The binder covers a patch on the Bacteroidota UPF0102 protein A4V03_14130 where a helix lies beside a strand and the loop near the C terminus. The helix mixes aliphatic and charged side chains, and the loop adds aromatic rings. The starting design is a 68-residue minibinder with three helices.

Target sequence: MAEHNDLGKSGENAAVAYLEQKGYLIRDRNWRKGHFELDIVAAKDNELVVVEVKTRSDTLFAAPEDAVDLPKIRRTVRAADAYIKLFQIDNPVRFDIITVVGNDGNFKVEHIEEAFYPPLY

Starting binder: MTKEQKEELKEMLREIFSLYQRIQSNPGASEEEKKELRRLTKEVYKKFGTFRTSEMFKVMLEVLDEFQ

All structures and binding outcomes here come from calculation, and none has been measured. Each step edits the binder that is the best design so far, and its edits are discarded unless stated otherwise.

## Step 1: Q24H/K35L/T53A/E55D

Binder Q24 hydrogen-bonds to the backbone of target V68, T53 grazes target I84, and K35 and E55 have no lasting partners. Predicted binding is improved, and all four edits are carried forward.

A53 rests on target V93 and forms a main-chain hydrogen bond with N91, while H24 meets target D69. The smaller alanine may let the backbones approach, although its effect is not isolated.

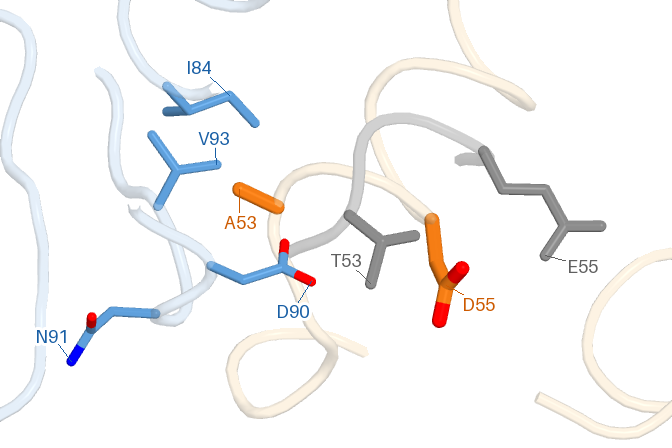
T53A/E55D near target I84, D90, N91 and V93, with old side chains gray, new ones orange and target residues blue. Throughout, dashed lines are the polar contacts of just the one model drawn; the text follows the consensus of the predictions, so the two can differ.

## Step 2: F17V/F51I/A53S/L64W

Binder F17 lies against target L70 and F116, and L64 against target L70 and R74. F51 and A53 adjoin target N91 to V93. The calculation strongly disfavors the variant.

No reliable binding arrangement emerges, so contacts cannot explain the loss.

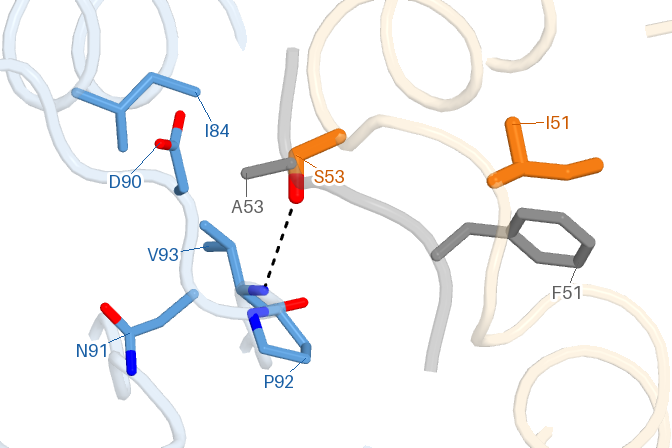
A53S/F51I near target I84, N91, P92 and V93.

## Step 3: L37A/F57N/L61A/F67L

Binder F57 fills a pocket between the target's helix and strand, lined by V77, A80, D81, I84, V93 and F95. L61 covers target V77 and R78, L37 meets target P118 and P119, and F67 touches target L70. The result is a large predicted loss.

L67 keeps its partner, but N57 reaches only target V77 and D81, and the alanines touch little. Emptying the largely hydrophobic pocket is a likely cause.

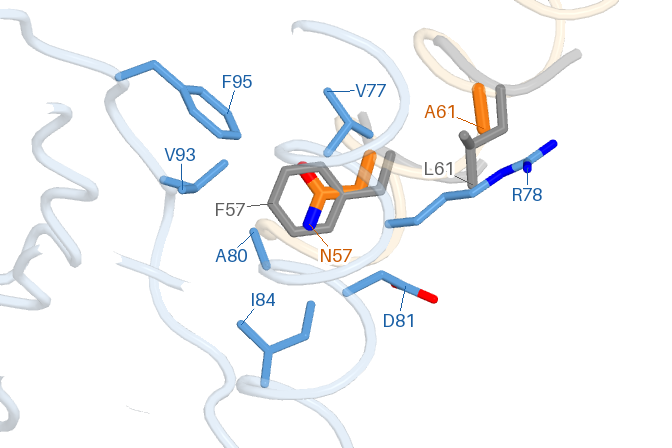
F57N/L61A with target V77, R78, D81, I84 and F95.

## Step 4: Q21Y/A53Y

Binder Q21 touches target L70, and A53 sits against target N91 and V93. The variant is expected to be a much weaker binder.

The binder shifts, bringing Y21 to target V68 and Y53 to target P92, V93 and L120. The main-chain bond to target N91 disappears, perhaps because a ring cannot fit where the methyl group did.

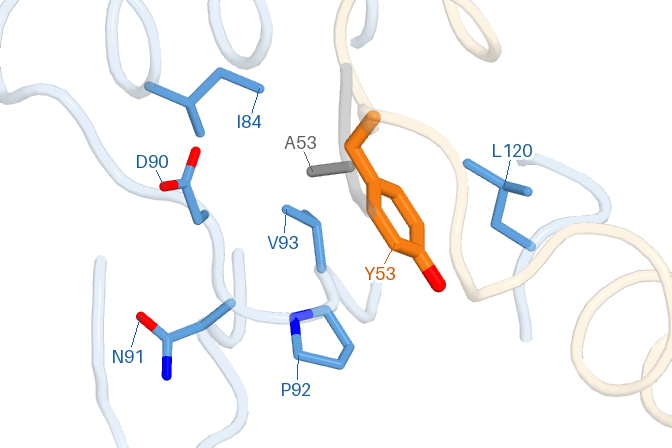
A53Y among target N91, P92, V93 and L120.

## Step 5: Q21I/R38P/K42N/L64I

Binder Q21 and L64 share target L70, and the L64 backbone hydrogen-bonds to target R74. R38 skims target I112 and E113, while K42 forms a salt bridge with target E114. Predicted binding is reduced.

The binder moves, I21 meets target V68, and both the hydrogen bond and the salt bridge go. Proline may also distort binder helix 2.

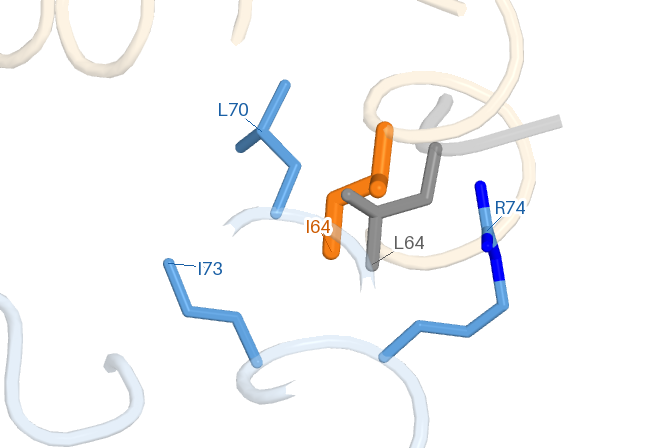
L64I beside target L70, I73 and R74.

## Step 6: L13R/A53S

Binder L13 contacts target F116, and A53 contacts target N91 and V93. A large loss is predicted.

In a shifted complex, S53 bonds to the target N91 backbone but leaves V93, and R13 only brushes target L120. Either polar replacement could be costing useful nonpolar contact.

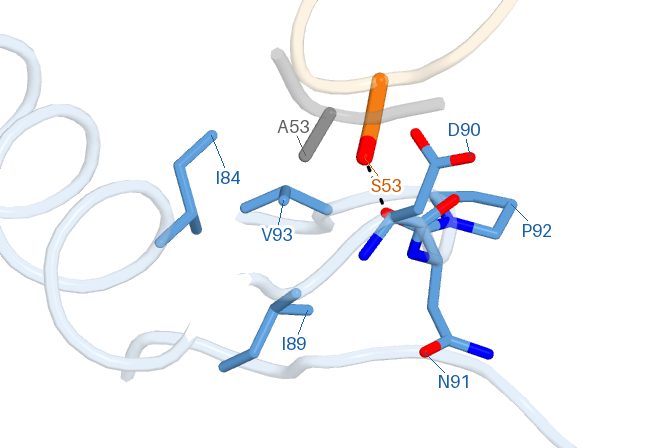
A53S near target N91, P92 and V93.

## Step 7: Y20V/Y45F

Binder Y20 spans target L70, I73 and Y117 to P119, and hydrogen-bonds to the backbone of that C-terminal loop. Y45 lies on target R94 and E114. Predicted binding is essentially unchanged, and the edits are not kept.

V20 retains target L70 and I73 and adds D69, while F45 adds target F116. This suggests that the loop contacts of binder Y20 are dispensable, unless F45 compensates.

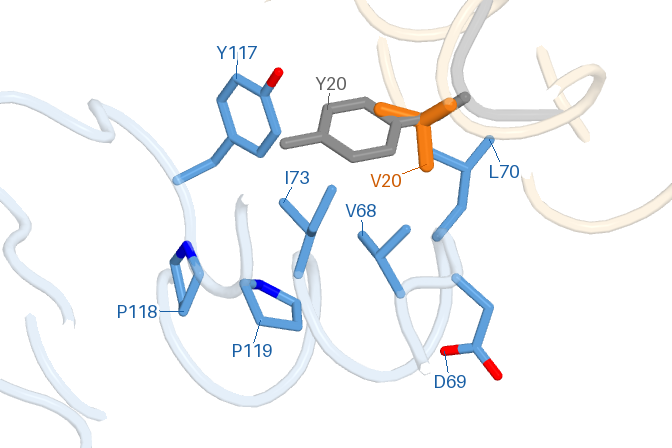
Y20V with target D69, L70, I73 and Y117 to P119.

## Step 8: K42R/L64S

Binder K42 pairs with target E114, and L64 sits on target L70 and R74. This variant is expected to be a weaker binder.

R42 makes only glancing contact, and S64 has no stable partner. Serine is probably too small and polar here, and keeping the charge at 42 does not guarantee the salt bridge.

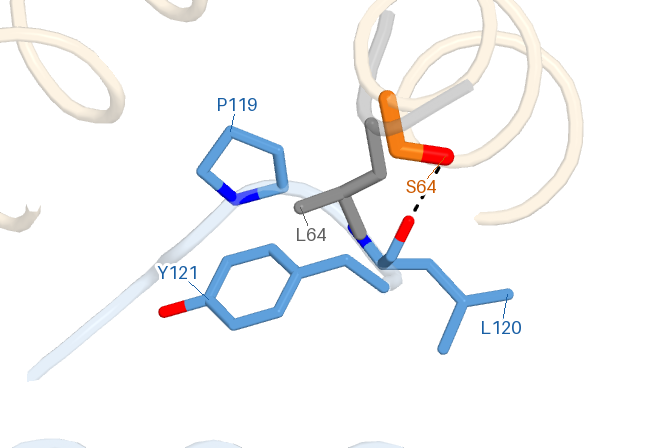
L64S, with the old binder overlaid on the new pose and target P119, L120 and Y121 drawn.

## Step 9: T50V/M60V

Binder T50 lightly touches target P92, while M60 bridges target V77 and F116. The calculation disfavors the pair.

V50 behaves much as threonine did, but V60 no longer reaches target F116. The shorter side chain at 60 is the likelier cause.

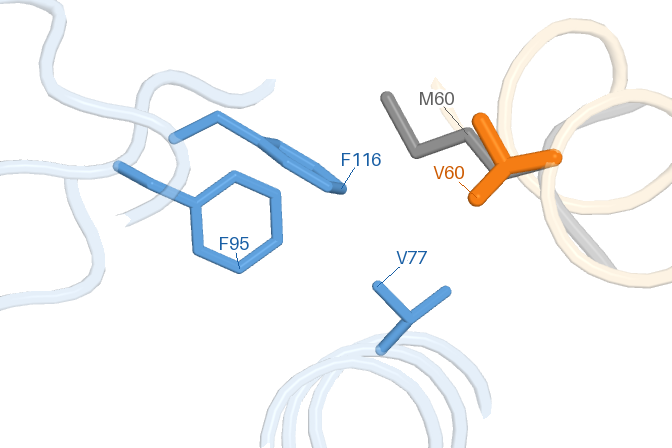
M60V near target V77, F95 and F116.

## Step 10: F57R/L61A

Binder F57 occupies the pocket, with L61 alongside on target V77 and R78. Predicted binding is sharply reduced.

The binder is displaced and A61 loses contact. R57 forms a salt bridge with target D81 but approaches the like charge of target K85. An ion pair at the rim apparently cannot replace the lost hydrophobic packing.

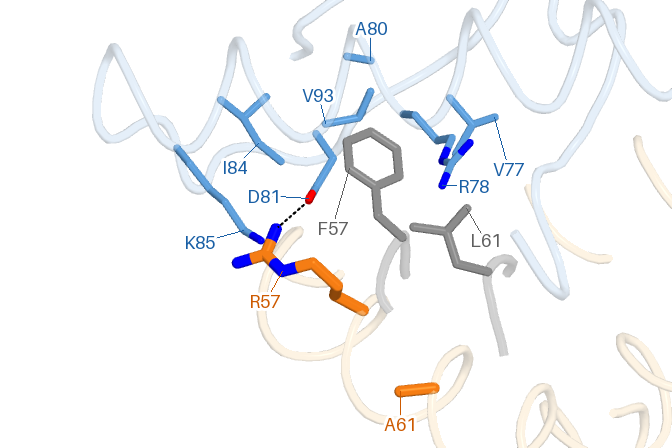
F57R/L61A with target V77, R78, D81 and K85.

## Step 11: I16Y/F57K

Binder I16 leans on target F116, and F57 sits between the target's helix and strand. The predicted loss is large.

The binder cannot be placed with confidence. Burying a lysine charge would plausibly be costly, but there are no dependable contacts to confirm this.

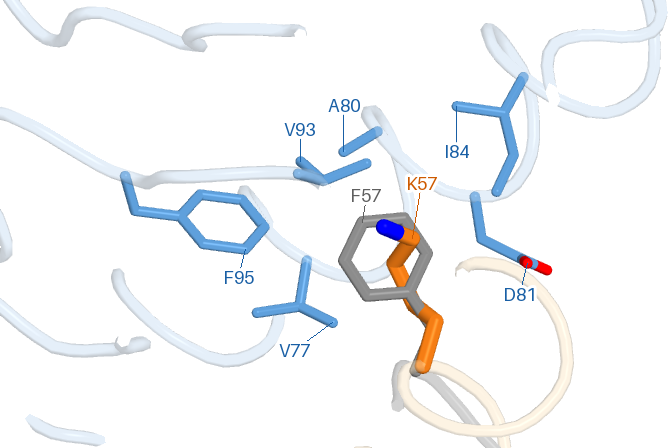
F57K with target V77, D81, I84, V93 and F95.

## Step 12: K34A/L37Y/T50F/L61Y

Binder L37 covers target P118 and P119, and L61 covers target V77 and R78. K34 and T50 graze target Y121 and P92, respectively. A much weaker binder is expected.

Y61 trades its partners for a hydrogen bond to target D81, and the other new residues touch only lightly. The tyrosines may be too bulky for the surfaces the leucines fitted.

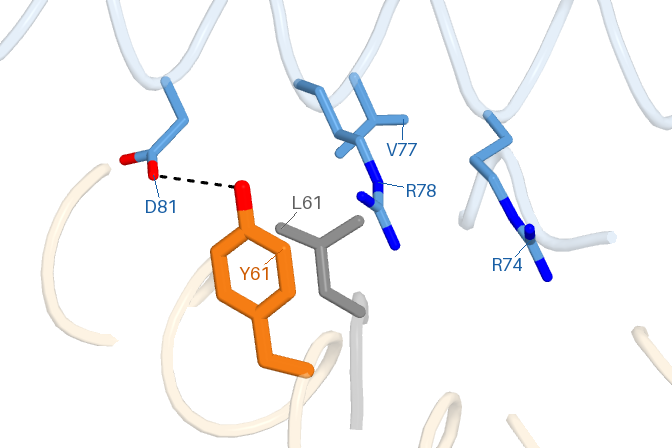
L61Y near target R74, V77, R78 and D81.

## Step 13: E31K/K42I/F51P/R52W

Binder K42 and R52 form salt bridges with target E114 and D90, respectively. F51 skims target P92, and E31 has no lasting contact. The set is heavily disfavored by the calculation.

The binder repositions, with P51 against target E47 and P92 to R94, and W52 hydrogen-bonded to target V93 and Y117. Both salt bridges vanish, which may outweigh the new contacts.

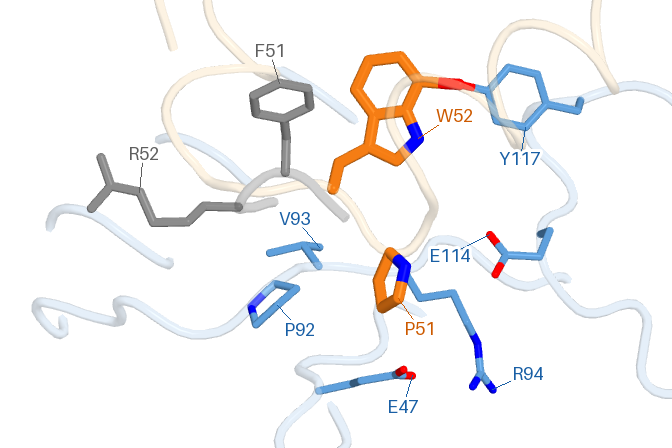
F51P/R52W, with the old binder overlaid on the new pose, near target E47, P92, V93, R94 and Y117.

## Step 14: F17I/E31K/K42R/L64I

Binder F17 touches target L70 and F116, L64 touches target L70 and R74, and K42 pairs with target E114. E31 is unengaged. The outcome is a predicted loss.

R42 keeps the salt bridge, but I17 moves to target Y117 and I64 lacks the backbone bond to target R74. Binder Y20 also leaves target L70 and I73, so a poorer grip on that helix may be responsible.

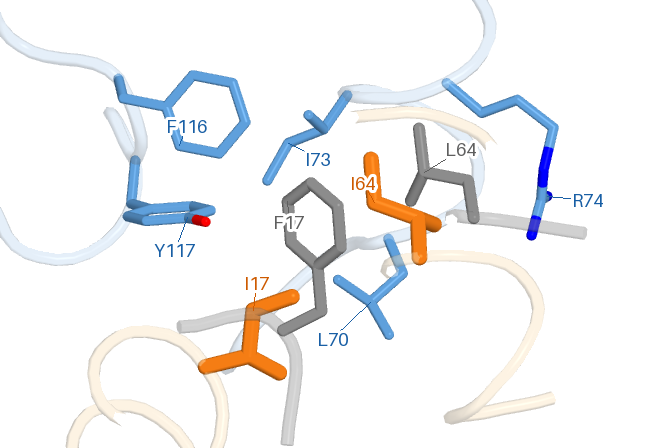
L64I/F17I with target L70, I73, R74, F116 and Y117.

## Step 15: L13H/R38M/G49Y/F67Q

Binder L13 meets target F116 and F67 meets target L70. R38 brushes target I112 and E113, and G49 brushes target E47 and P92. Predicted binding is greatly reduced.

H13 hydrogen-bonds to target Y117, which binder Y20 abandons. Q67 stays on target L70, while M38 and Y49 find no stable partners. These changes do not clearly explain so large a loss, though replacing glycine may strain the binder's loop.

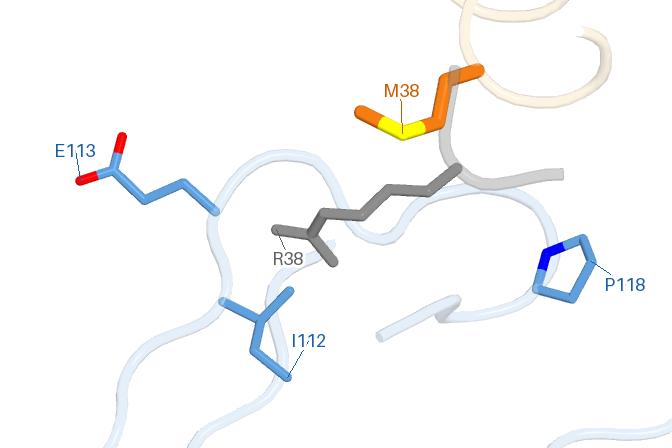
R38M near target I112, E113 and P118.

## Step 16: I16Y/R52M/F57M/M60I

Binder I16 and M60 share target F116, and M60 also touches target V77. R52 pairs with target D90, and F57 fills the pocket. The variant is expected to bind more weakly.

Y16 and I60 keep their partners, but M52 cannot form the salt bridge and M57 misses target V77 and A80. Either deficit could contribute.

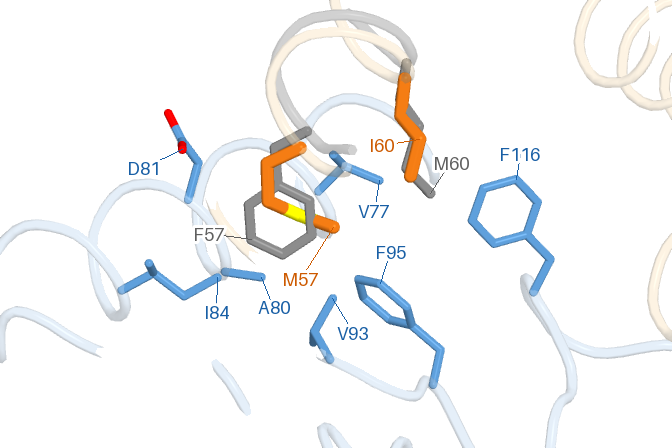
F57M/M60I among target V77, A80, I84, F95 and F116.

## Step 17: Y20I/F57L

Binder Y20 reaches from target L70 and I73 to the C-terminal loop, and F57 contacts both walls of the pocket. The result is a predicted gain, and both edits are carried forward.

I20 keeps target L70 and I73, L57 keeps every pocket contact, and binder M56 now reaches target V93. Leucine may let binder helix 3 settle more snugly, but the two edits cannot be credited separately.

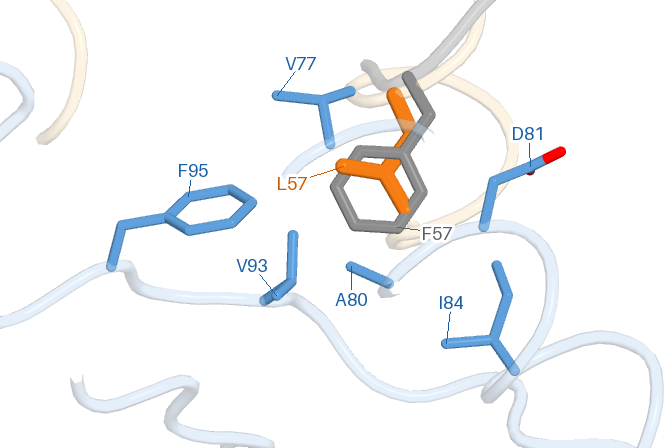
F57L among target V77, A80, D81, I84, V93 and F95.

## Step 18: A53L/L57I

Binder A53 now touches target I84 and V93 and bonds to the N91 backbone, while L57 occupies the pocket. Predicted binding is much reduced.

L53 loses the backbone bond, and I57 no longer reaches target I84, V93 or F95. Extra bulk at 53 and branching near the backbone at 57 may hold the binder away from the target strand.

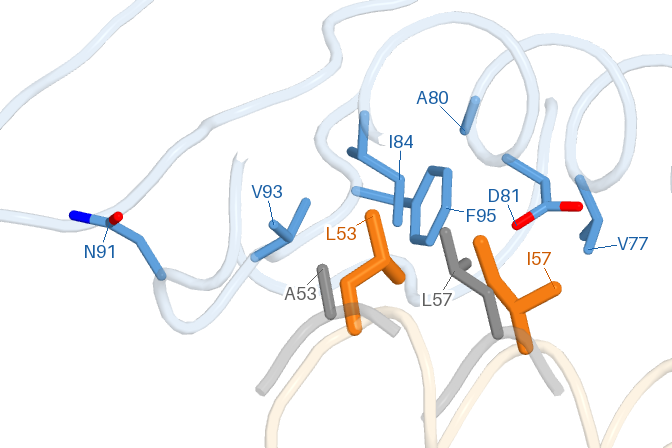
L57I/A53L with target V77, I84, N91, V93 and F95.

## What this target wants

The best design comes from step 17 and carries Y20I/Q24H/K35L/T53A/E55D/F57L. It is expected to be a much stronger binder than the starting design, and its interface is modelled with confidence.

Final binder: MTKEQKEELKEMLREIFSLIQRIHSNPGASEEEKLELRRLTKEVYKKFGTFRASDMLKVMLEVLDEFQ

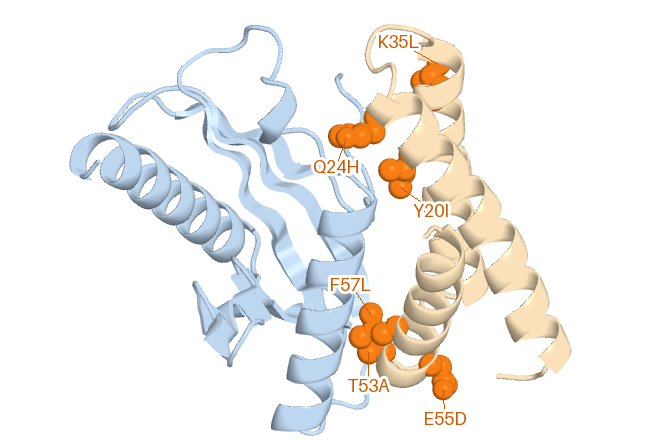
The whole final complex, with the target pale blue, the binder pale orange and side chains that differ from the start as orange spheres.

The predictions favor an interface built on binder helix 3. Position 57 suits leucine or phenylalanine, which span the pocket from target V77 to V93 and F95. Alanine at 53 allows a main-chain bond to target N91, M60 reaches across to target F116, and L61 and L64 follow the target helix.

Around this core, binder F17, I20 and F67 gather on target L70, and an aliphatic residue appears sufficient at 20. Charge is best placed at the rim, where binder R52 pairs with target D90 and binder D65 with target R78.

The calculation disfavors designs with polar or charged residues at binder position 57, residues larger than alanine at 53, replacements for the leucines at 61 and 64, or β-branched residues at 57 and 60. Because every step combines edits, these preferences are inferred from recurring patterns. Across them, new hydrogen bonds and salt bridges repeatedly fail to rescue predicted binding when the hydrophobic fit is lost.